Researcher: The target is a Chloroflexota bacterium's antibiotic biosynthesis monooxygenase, possibly just one domain. The site is a strand near its C-terminus and the neighbouring helices.

Target sequence: MAKPGGVQPSHPAGLPAQAARGLRGPRALRRTRCLAAGRGRRVSQRATVFLSANPDGVDEVLGLLRAYAEAGPREPGNLRLRVSQDILDPSRFVMCEEWETQEALDAHMTQDHTRAVLAAFGDPELITGTEIWQSFEAAPPGRAA

Starting 69-residue minibinder: MKIDLEELKKIYTEGNRRFYLEVENLDDKGKKLIISIAPDLKDDPFEAMKLFRKLTKEVQKEVEKKLEE

The two are predicted to dock like this:
């Protein structure tokens, strides 16, 4: 059983979905009835980011994440973007995101607010641990959307 | 039809990144698969994320290709 970096990146099976399930709105509002006009199916991309801040850097990390959460929802193709801080451990954060397409997520990766967070991932004075999951749904053959 | 997990692992290994892959099978009757991928971000986060984005798109393309077969 392989472990990346000595820390198991996956929590129990379904963690990305389970971590996001408490964040879902009404079921009817979350259904997507996207009927692509002969171009194949639109497949939303879900991202879940678990993040541990250096205790000495929590306020700076919080500022970066606040700016991120303010700007991200304005991007084309963002369906949802939420950042939560753990009520028992203020150095821990969870970012829950949903993007309409891979292309929207690619564009998101070029934004200044995204790049500021990525830079913090590499700064141990700010962030000491990260775990990122990206998920998408796929259906068996013979099923149209 | 089953997703070829060994082929998916090959793609990620060629990206020189360790990752964790999960496949959730929702049921036998019209199942949706959830493919979840987690990269190792211990190195340069910009390069790691670039490779992760490439891997994720390749995995989706392969899954969609196999689902159409």
């Amino acid at each position: 059983m392989a472990k990346p970096g000595g820390v198991q990146p996956s929590h129990p099976a379904g963690l990305p979905a389970q971590a996001a399930r408490g964040l879902r709105g009404p079921r009817a509002l979350r259904r997507t009835r996207c009927l692509a006009a002969g171009r194949g199916r639109r497949v939303s991309q879900r991202a879940t980011v678990f993040l541990s801040a250096n205790p000495d850097g929590v306020d700076e990390v919080l500022g970066l994440l606040r700016a991120y959460a303010e700007a991200g929802p304005r991007e084309p193709g963002n369906l949802r973007l939420r950042v939560s801080q753990d009520i028992l451990d203020p150095s821990r954060f969870v970012m829950c995101e949903e993007w309409e397409t891979q292309e929207a997520l690619d564009a998101h990766m070029t934004q200044d607010h995204t790049r500021a967070v990525l830079a913090a991932f590499g700064d141990p004075e700010l962030i000491t641990g990260t775990e990122i999951w990206q998920s998408f749904e796929a259906a068996p053959p013979g099923r149209a959307a | 039809m089953k997703i070829d997990l060994e082929e998916l692992k090959k793609i990620y290994t060629e990206g020189n990144r360790r990752f964790y892959l999960e496949v959730e099978n929702l049921d036998d009757k019209g199942k949706k698969l959830i493919i979840s991928i987690a990269p190792d971000l211990k190195d340069d986060p910009f390069e790691a994320m670039k490779l992760f984005r490439k891997l994720t798109k390749e995995v989706q393309k392969e899954v969609e290709k196999k689902l159409e077969e």

Modeller: All structures and binding effects here are computed, not measured. Mutated residues are the binder's, and their contact partners are the target's.

Researcher: The first step puts valine in place of Phe19, lysine of Ser36, phenylalanine of Asp40 and leucine of Glu64. Ser36 contacts target Trp133 and Ser135; the others touch little or nothing. Any binding benefit?

Modeller: None; it's a large predicted liability, with no reliable pose to explain it. The start remains the running best.

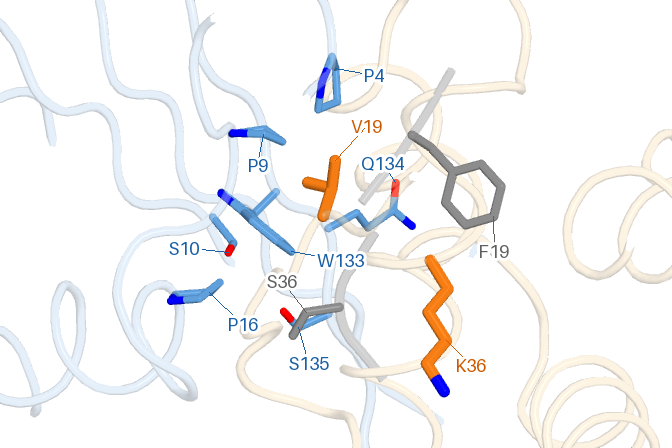
Lysine at 36 and valine at 19, with target Trp133 and Ser135; old side chains are gray, new ones orange and target residues blue. Only one of the repeated predictions is pictured each time, with dashes for its possible hydrogen bonds; the text counts only contacts that most of the models share.

Researcher: What does aspartate in place of Glu22, with valine in place of Leu33, do to the complex? Glu22 grazes Trp133; Leu33 pairs backbones with Ala138.

Modeller: Strengthens it, in prediction, making this the running best. Val33 pairs with and packs against Phe136, while Asp22 has no steady partner. Valine favours strands, which may suit this shifted pairing.

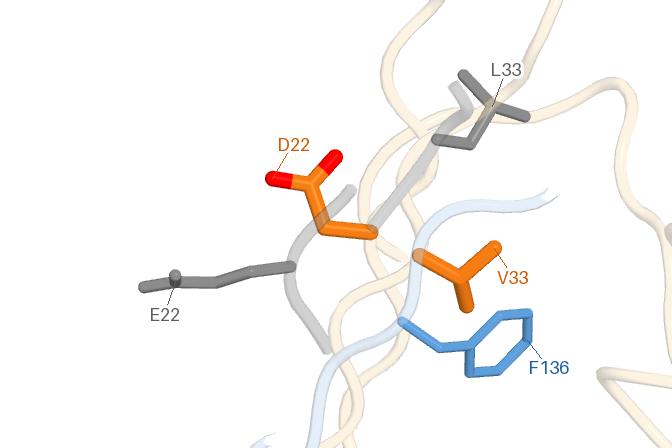
Valine at 33 and aspartate at 22, with target Phe136.

Researcher: Take serine in place of Lys32, which touches Glu137, and glutamate in place of Ile34, which touches Trp133. Does this retain less affinity?

Modeller: Yes, less is predicted, so both are dropped. Glu34 forms a salt bridge with target Arg46, but Ser32 makes only glancing contacts and binder Ile37 leaves Ile132, perhaps outweighing it.

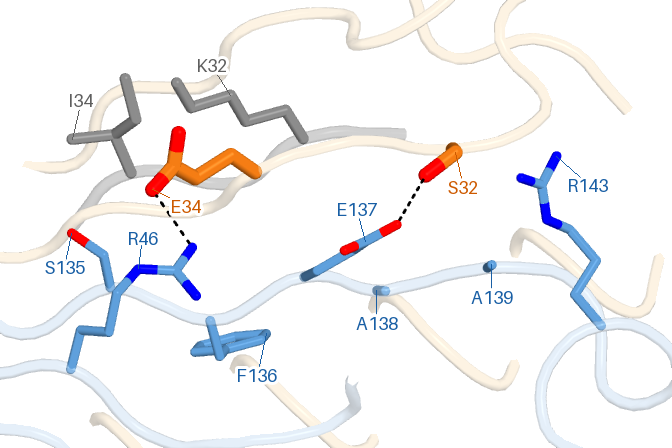
Glutamate at 34 and serine at 32, with target Arg46 and Glu137.

Researcher: How is binding favourability affected by glutamate in place of Ile34 with lysine in place of Gln60? Ile34 touches Trp133; Gln60 hydrogen-bonds to Gln45 and Gln102 and touches Val43 and Phe136.

Modeller: Predicted favourability falls sharply; neither stays. In this shifted pose, Lys60 lacks those hydrogen bonds and Glu34 has no salt bridge, possibly leaving both charges poorly compensated.

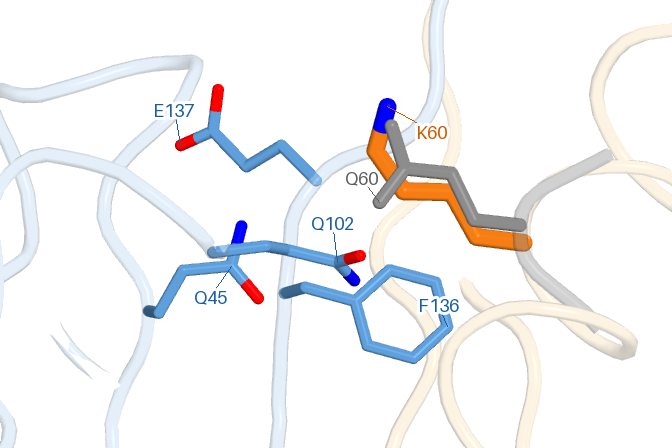
Lysine at 60, with target Gln45, Gln102 and Phe136.

Researcher: Next come threonine in place of Lys31, valine of Ile35, glutamate of Gln60 and asparagine of Glu68. The originals contact Ala138, Gln134, the glutamine pair and Pro141, respectively. Stronger or weaker?

Modeller: Weaker in the model, and discarded. Glu60 keeps the hydrogen bonds and Val35 pairs with Phe136, but binder positions 31 and 37 lose backbone bonds, suggesting frayed strand pairing.

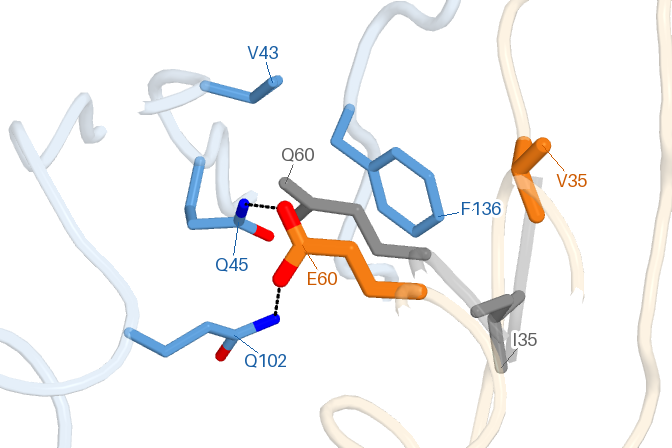
Glutamate at 60 and valine at 35, with target Gln45, Gln102 and Phe136.

Researcher: Any benefit from arginine in place of Lys42, glutamine of Arg53 and methionine of Lys57? Lys42 hydrogen-bonds to Thr128; the others form salt bridges with Asp106.

Modeller: None; the predicted loss is large, so they go. Gln53 still hydrogen-bonds to Asp106, but that acid loses both positive partners, a plausible cause.

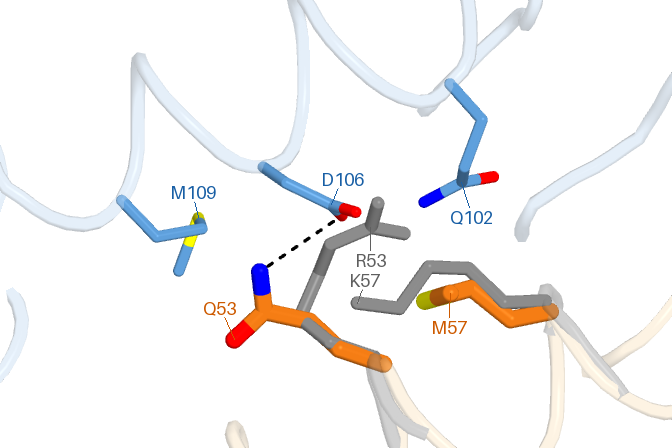
Glutamine at 53 and methionine at 57, with target Gln102, Asp106 and Met109.

Researcher: What about phenylalanine in place of Asp28, an ionic partner of Arg143, and tryptophan in place of Leu67, which lies along Ala138 to Pro140?

Modeller: They weaken the modelled complex and are dropped. Phe28 finds no partner, and Trp67 reaches Pro141 as binder Glu68 loses it. The added bulk apparently cannot repay the lost salt bridge.

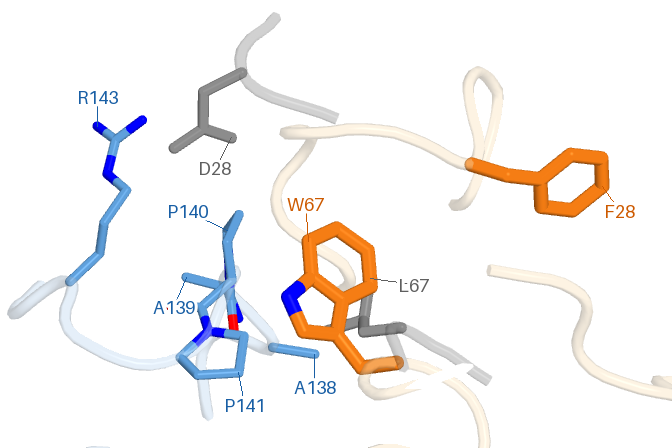
Tryptophan at 67 and phenylalanine at 28, with target Pro140, Pro141 and Arg143.

Researcher: Is less affinity retained with tyrosine in place of Leu26, methionine of Gln60 and aspartate of Glu64? Leu26 touches Glu137, Gln60 bonds to the glutamines, and Glu64 grazes Arg41 and Val43.

Modeller: Yes, far less is predicted, and none is kept. Without a dependable pose, the cause stays unclear.

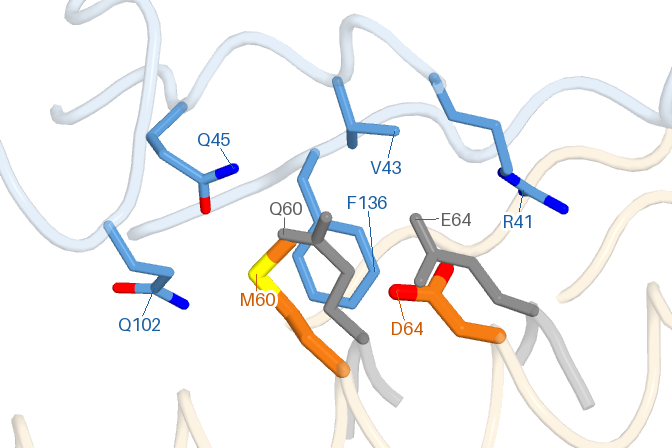
Methionine at 60 and aspartate at 64, with target Val43, Gln45 and Gln102.

Researcher: How does favourability respond to glutamate in place of Ile34, glycine of Ala38, methionine of Pro39 and valine of Thr56? Ile34 touches Trp133, Ala38 nothing steadily, Pro39 barely Thr130, and Thr56 Gln134.

Modeller: It rises in the prediction, giving a new running best. Glu34 bridges to target Arg46, Met39 pairs backbones with Ile132, and Val33 shifts to Ala138. Replacing proline frees a backbone NH, which may extend the pairing, though no mutation is isolated.

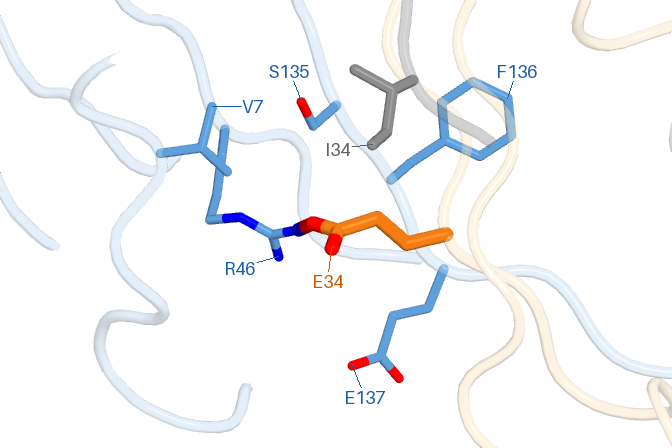
Glutamate at 34, with target Arg46 and Ser135.

Researcher: Do valine in place of Ile35, glutamine of Arg53 and lysine of Gln60 strengthen or weaken it? The originals engage Phe136, Asp106 and the glutamine pair, respectively.

Modeller: Neither, by prediction, so the running best stands. Val35 and Lys60 preserve their predecessors' contacts, while Gln53 loses the salt bridge. Gains and losses might cancel.

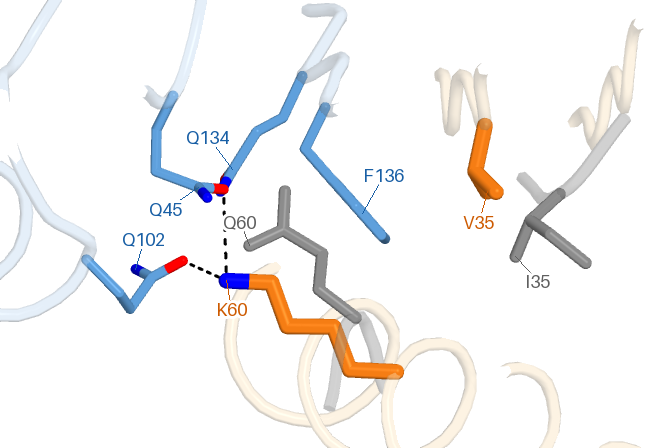
Lysine at 60 and valine at 35, with target Gln45, Gln102 and Phe136.

Researcher: Any benefit from isoleucine in place of Gly38, tryptophan of Phe46 and glycine of Arg53? Gly38 grazes Ile132 and Trp133, Phe46 rests on Arg115, Leu118 and Ala119, and Arg53 bridges to Asp106.

Modeller: None; it's a heavy predicted liability, and discarded. Ile38 reaches Trp133, but binder Tyr20 and Phe52 lose it, suggesting crowding. Trp46 misses Arg115, and Gly53 touches nothing steadily.

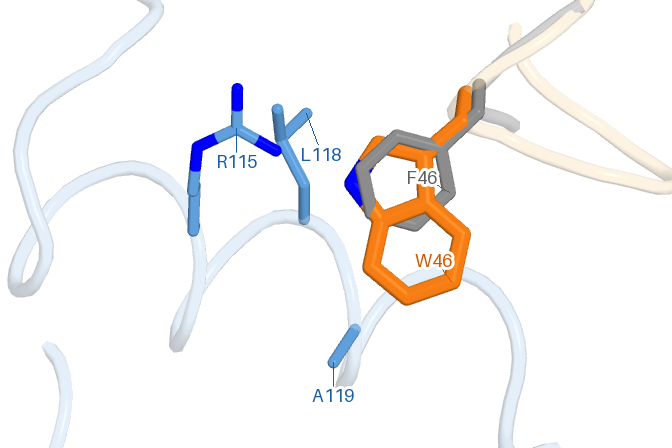
Tryptophan at 46, with target Arg115, Leu118 and Ala119.

Researcher: What do phenylalanine in place of Ile37, arginine of Pro45 and leucine of Arg53 do? Ile37 pairs with Gln134, Pro45 nestles against Leu118, Phe121 and Gly122, and Arg53 engages Asp106.

Modeller: They greatly weaken the predicted complex; none stays. Phe37 keeps the pairing and Arg45 gains hydrogen bonds but leaves Leu118, while Leu53 trades Asp106 for Met109. Those losses may dominate.

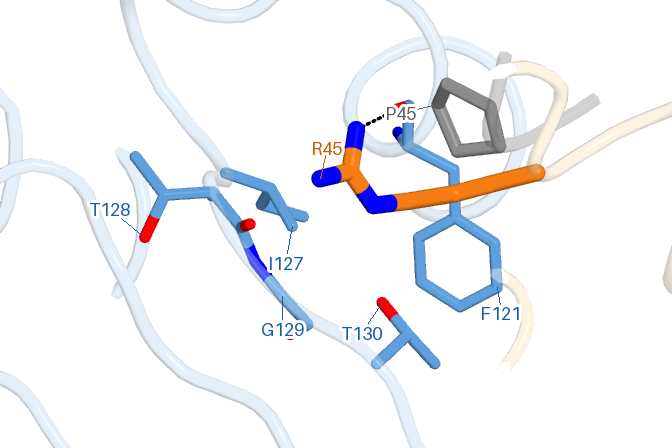
Arginine at 45, with target Phe121 and Thr128.

Researcher: Consider asparagine in place of both Ile35 and Phe46, tryptophan of Phe52 and alanine of Gln60. The originals contact Phe136, the Leu118 patch, Ile132 to Gln134, and the glutamine pair, respectively. Less affinity?

Modeller: Yes, far less is expected, and all are dropped. No trustworthy pose emerges; making two hydrophobic contacts polar may contribute.

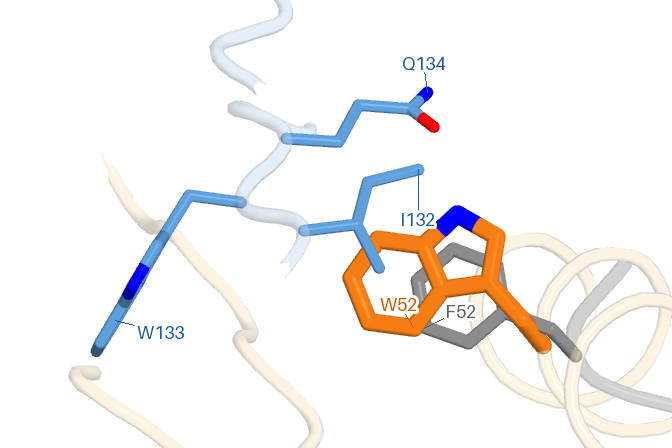
Tryptophan at 52, with target Ile132, Trp133 and Gln134.

Researcher: How is favourability affected by serine in place of Glu34, valine of Ser36, glutamate of Gln60 and phenylalanine of Leu67? These currently engage Arg46, Ser135, the glutamine pair and Ala138 to Pro140, respectively.

Modeller: It drops steeply in the model, so they go. Phe67 packs as leucine does, but the Arg46 salt bridge and the hydrogen bonds from binder positions 36 and 60 vanish, a likely cost.

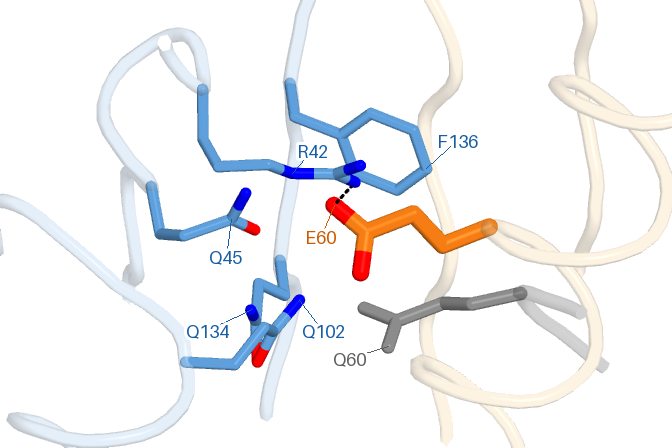
Glutamate at 60, with target Gln45, Gln102 and Phe136.

Researcher: Stronger or weaker with proline in place of Leu26 and phenylalanine in place of both Val33 and Ile35? They touch Glu137, Ala138 and Phe136, respectively.

Modeller: Much weaker, as predicted, and set aside. Backbone pairing survives, but Pro26 loses Glu137 and Phe33 no longer packs against Ala138. The rings may fit this stretch poorly.

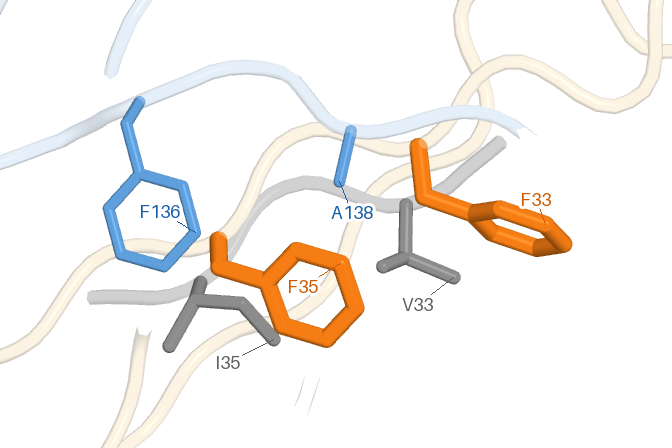
Phenylalanines at 33 and 35, with target Phe136 and Ala138.

Researcher: Any benefit from methionine in place of Lys32, phenylalanine of Val33, isoleucine of Gly38 and glutamate of Phe46? The originals meet Ala139, Ala138, Trp133 (faintly) and the Leu118 patch, respectively.

Modeller: None; it's a predicted liability, and not kept. Glu46 abandons the patch, which probably disfavours charge. With Ile38, binder Tyr20 and Phe52 again lose Trp133.

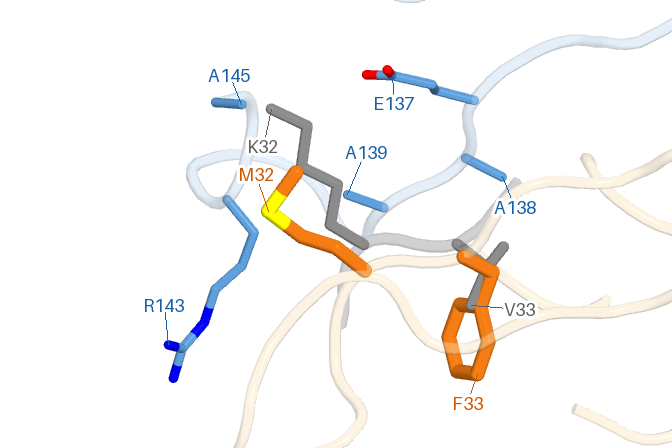
Methionine at 32 and phenylalanine at 33, with target Glu137, Ala138 and Ala139.

Researcher: What do tryptophan in place of Leu41, methionine of Gln60 and valine of Leu67 do? Leu41 touches Phe121 and Ile132 and pairs with Thr130; Gln60 binds the glutamines; Leu67 spans Ala138 to Pro140.

Modeller: They weaken the computed complex and are dropped. Trp41 loses the backbone bond, Met60 loses the hydrogen bonds, and Val67 reaches only Ala139. Any could be responsible.

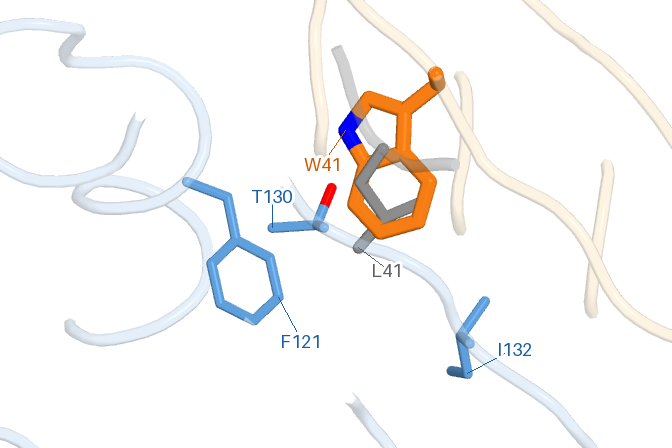
Tryptophan at 41, with target Phe121, Thr130 and Ile132.

Researcher: Is less affinity retained with threonine in place of Arg17, valine of Ile35 and lysine of Gln60? Arg17 has no steady partner; the others engage Phe136 and the glutamine pair.

Modeller: No, more is predicted, making this the running best. Val35 and Lys60 keep those contacts, and binder Glu24 gains a salt bridge with Arg30. The same pair is neutral alongside Gln53, so keeping Arg53 may matter, though Thr17 could help indirectly.

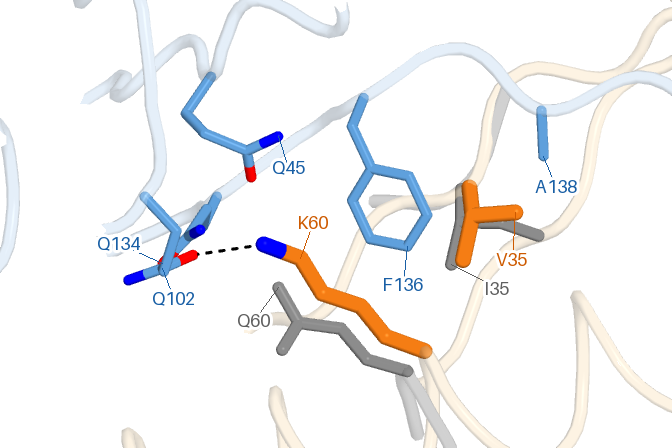
Lysine at 60 and valine at 35, with target Gln45, Gln102 and Phe136.

Researcher: How does favourability change with glutamate in place of Asp22 and isoleucine of Phe46? Asp22 now touches Pro26 and bridges to Arg30; Phe46 covers Arg115, Leu118 and Ala119.

Modeller: Predicted favourability falls sharply; neither stays. Glu22 loses the salt bridge and Ile46 reaches only Leu118, suggesting that shape matters even when charge and hydrophobicity are conserved.

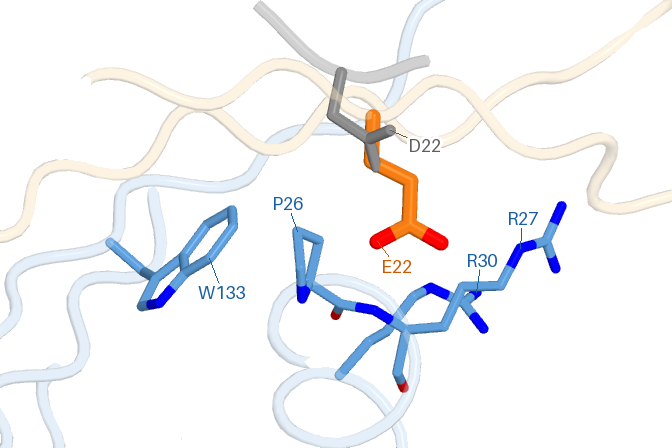
Glutamate at 22, with target Pro26 and Arg30.

Researcher: Which design is best overall, and what does this target want?

Modeller: The best carries Thr17, Asp22, Val33, Glu34, Val35, Gly38, Met39, Val56 and Lys60. It is predicted to bind far better than the start, with a confident interface.

Final sequence: MKIDLEELKKIYTEGNTRFYLDVENLDDKGKKVEVSIGMDLKDDPFEAMKLFRKLVKEVKKEVEKKLEE

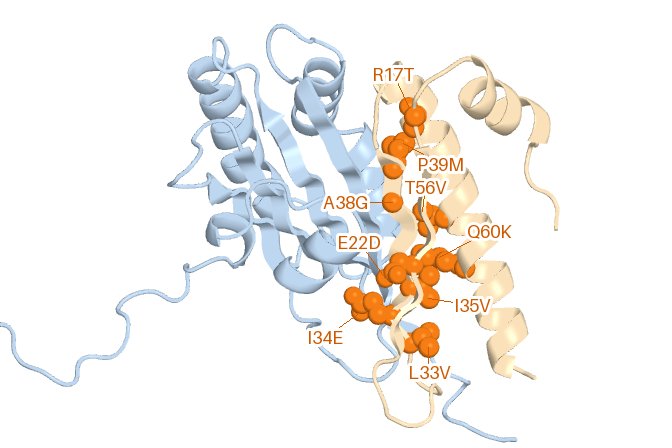
The final complex, with the target pale blue, the binder pale orange and mutated side chains as orange spheres.

Modeller: The predictions favour a binder strand whose Val33, Val35, Ile37, Met39 and Leu41 pair backbones with the target from Ala138 to Thr130. They favour hydrophobic binder Pro45 and Phe46 around target Leu118, Tyr20 against Trp133, and Leu67 against Ala138 to Pro140.

Binder acids at 22, 24 and 34 suit target Arg30, Arg33 and Arg46. Binder Arg53 suits target Asp106, and binder position 60 appears to need hydrogen bonds to Gln45 and Gln102.

The predictions discourage bulk at binder positions 33 and 38, replacing Phe46, and leaving target Asp106 unpaired. Because the mutations come in groups, these preferences remain inferences.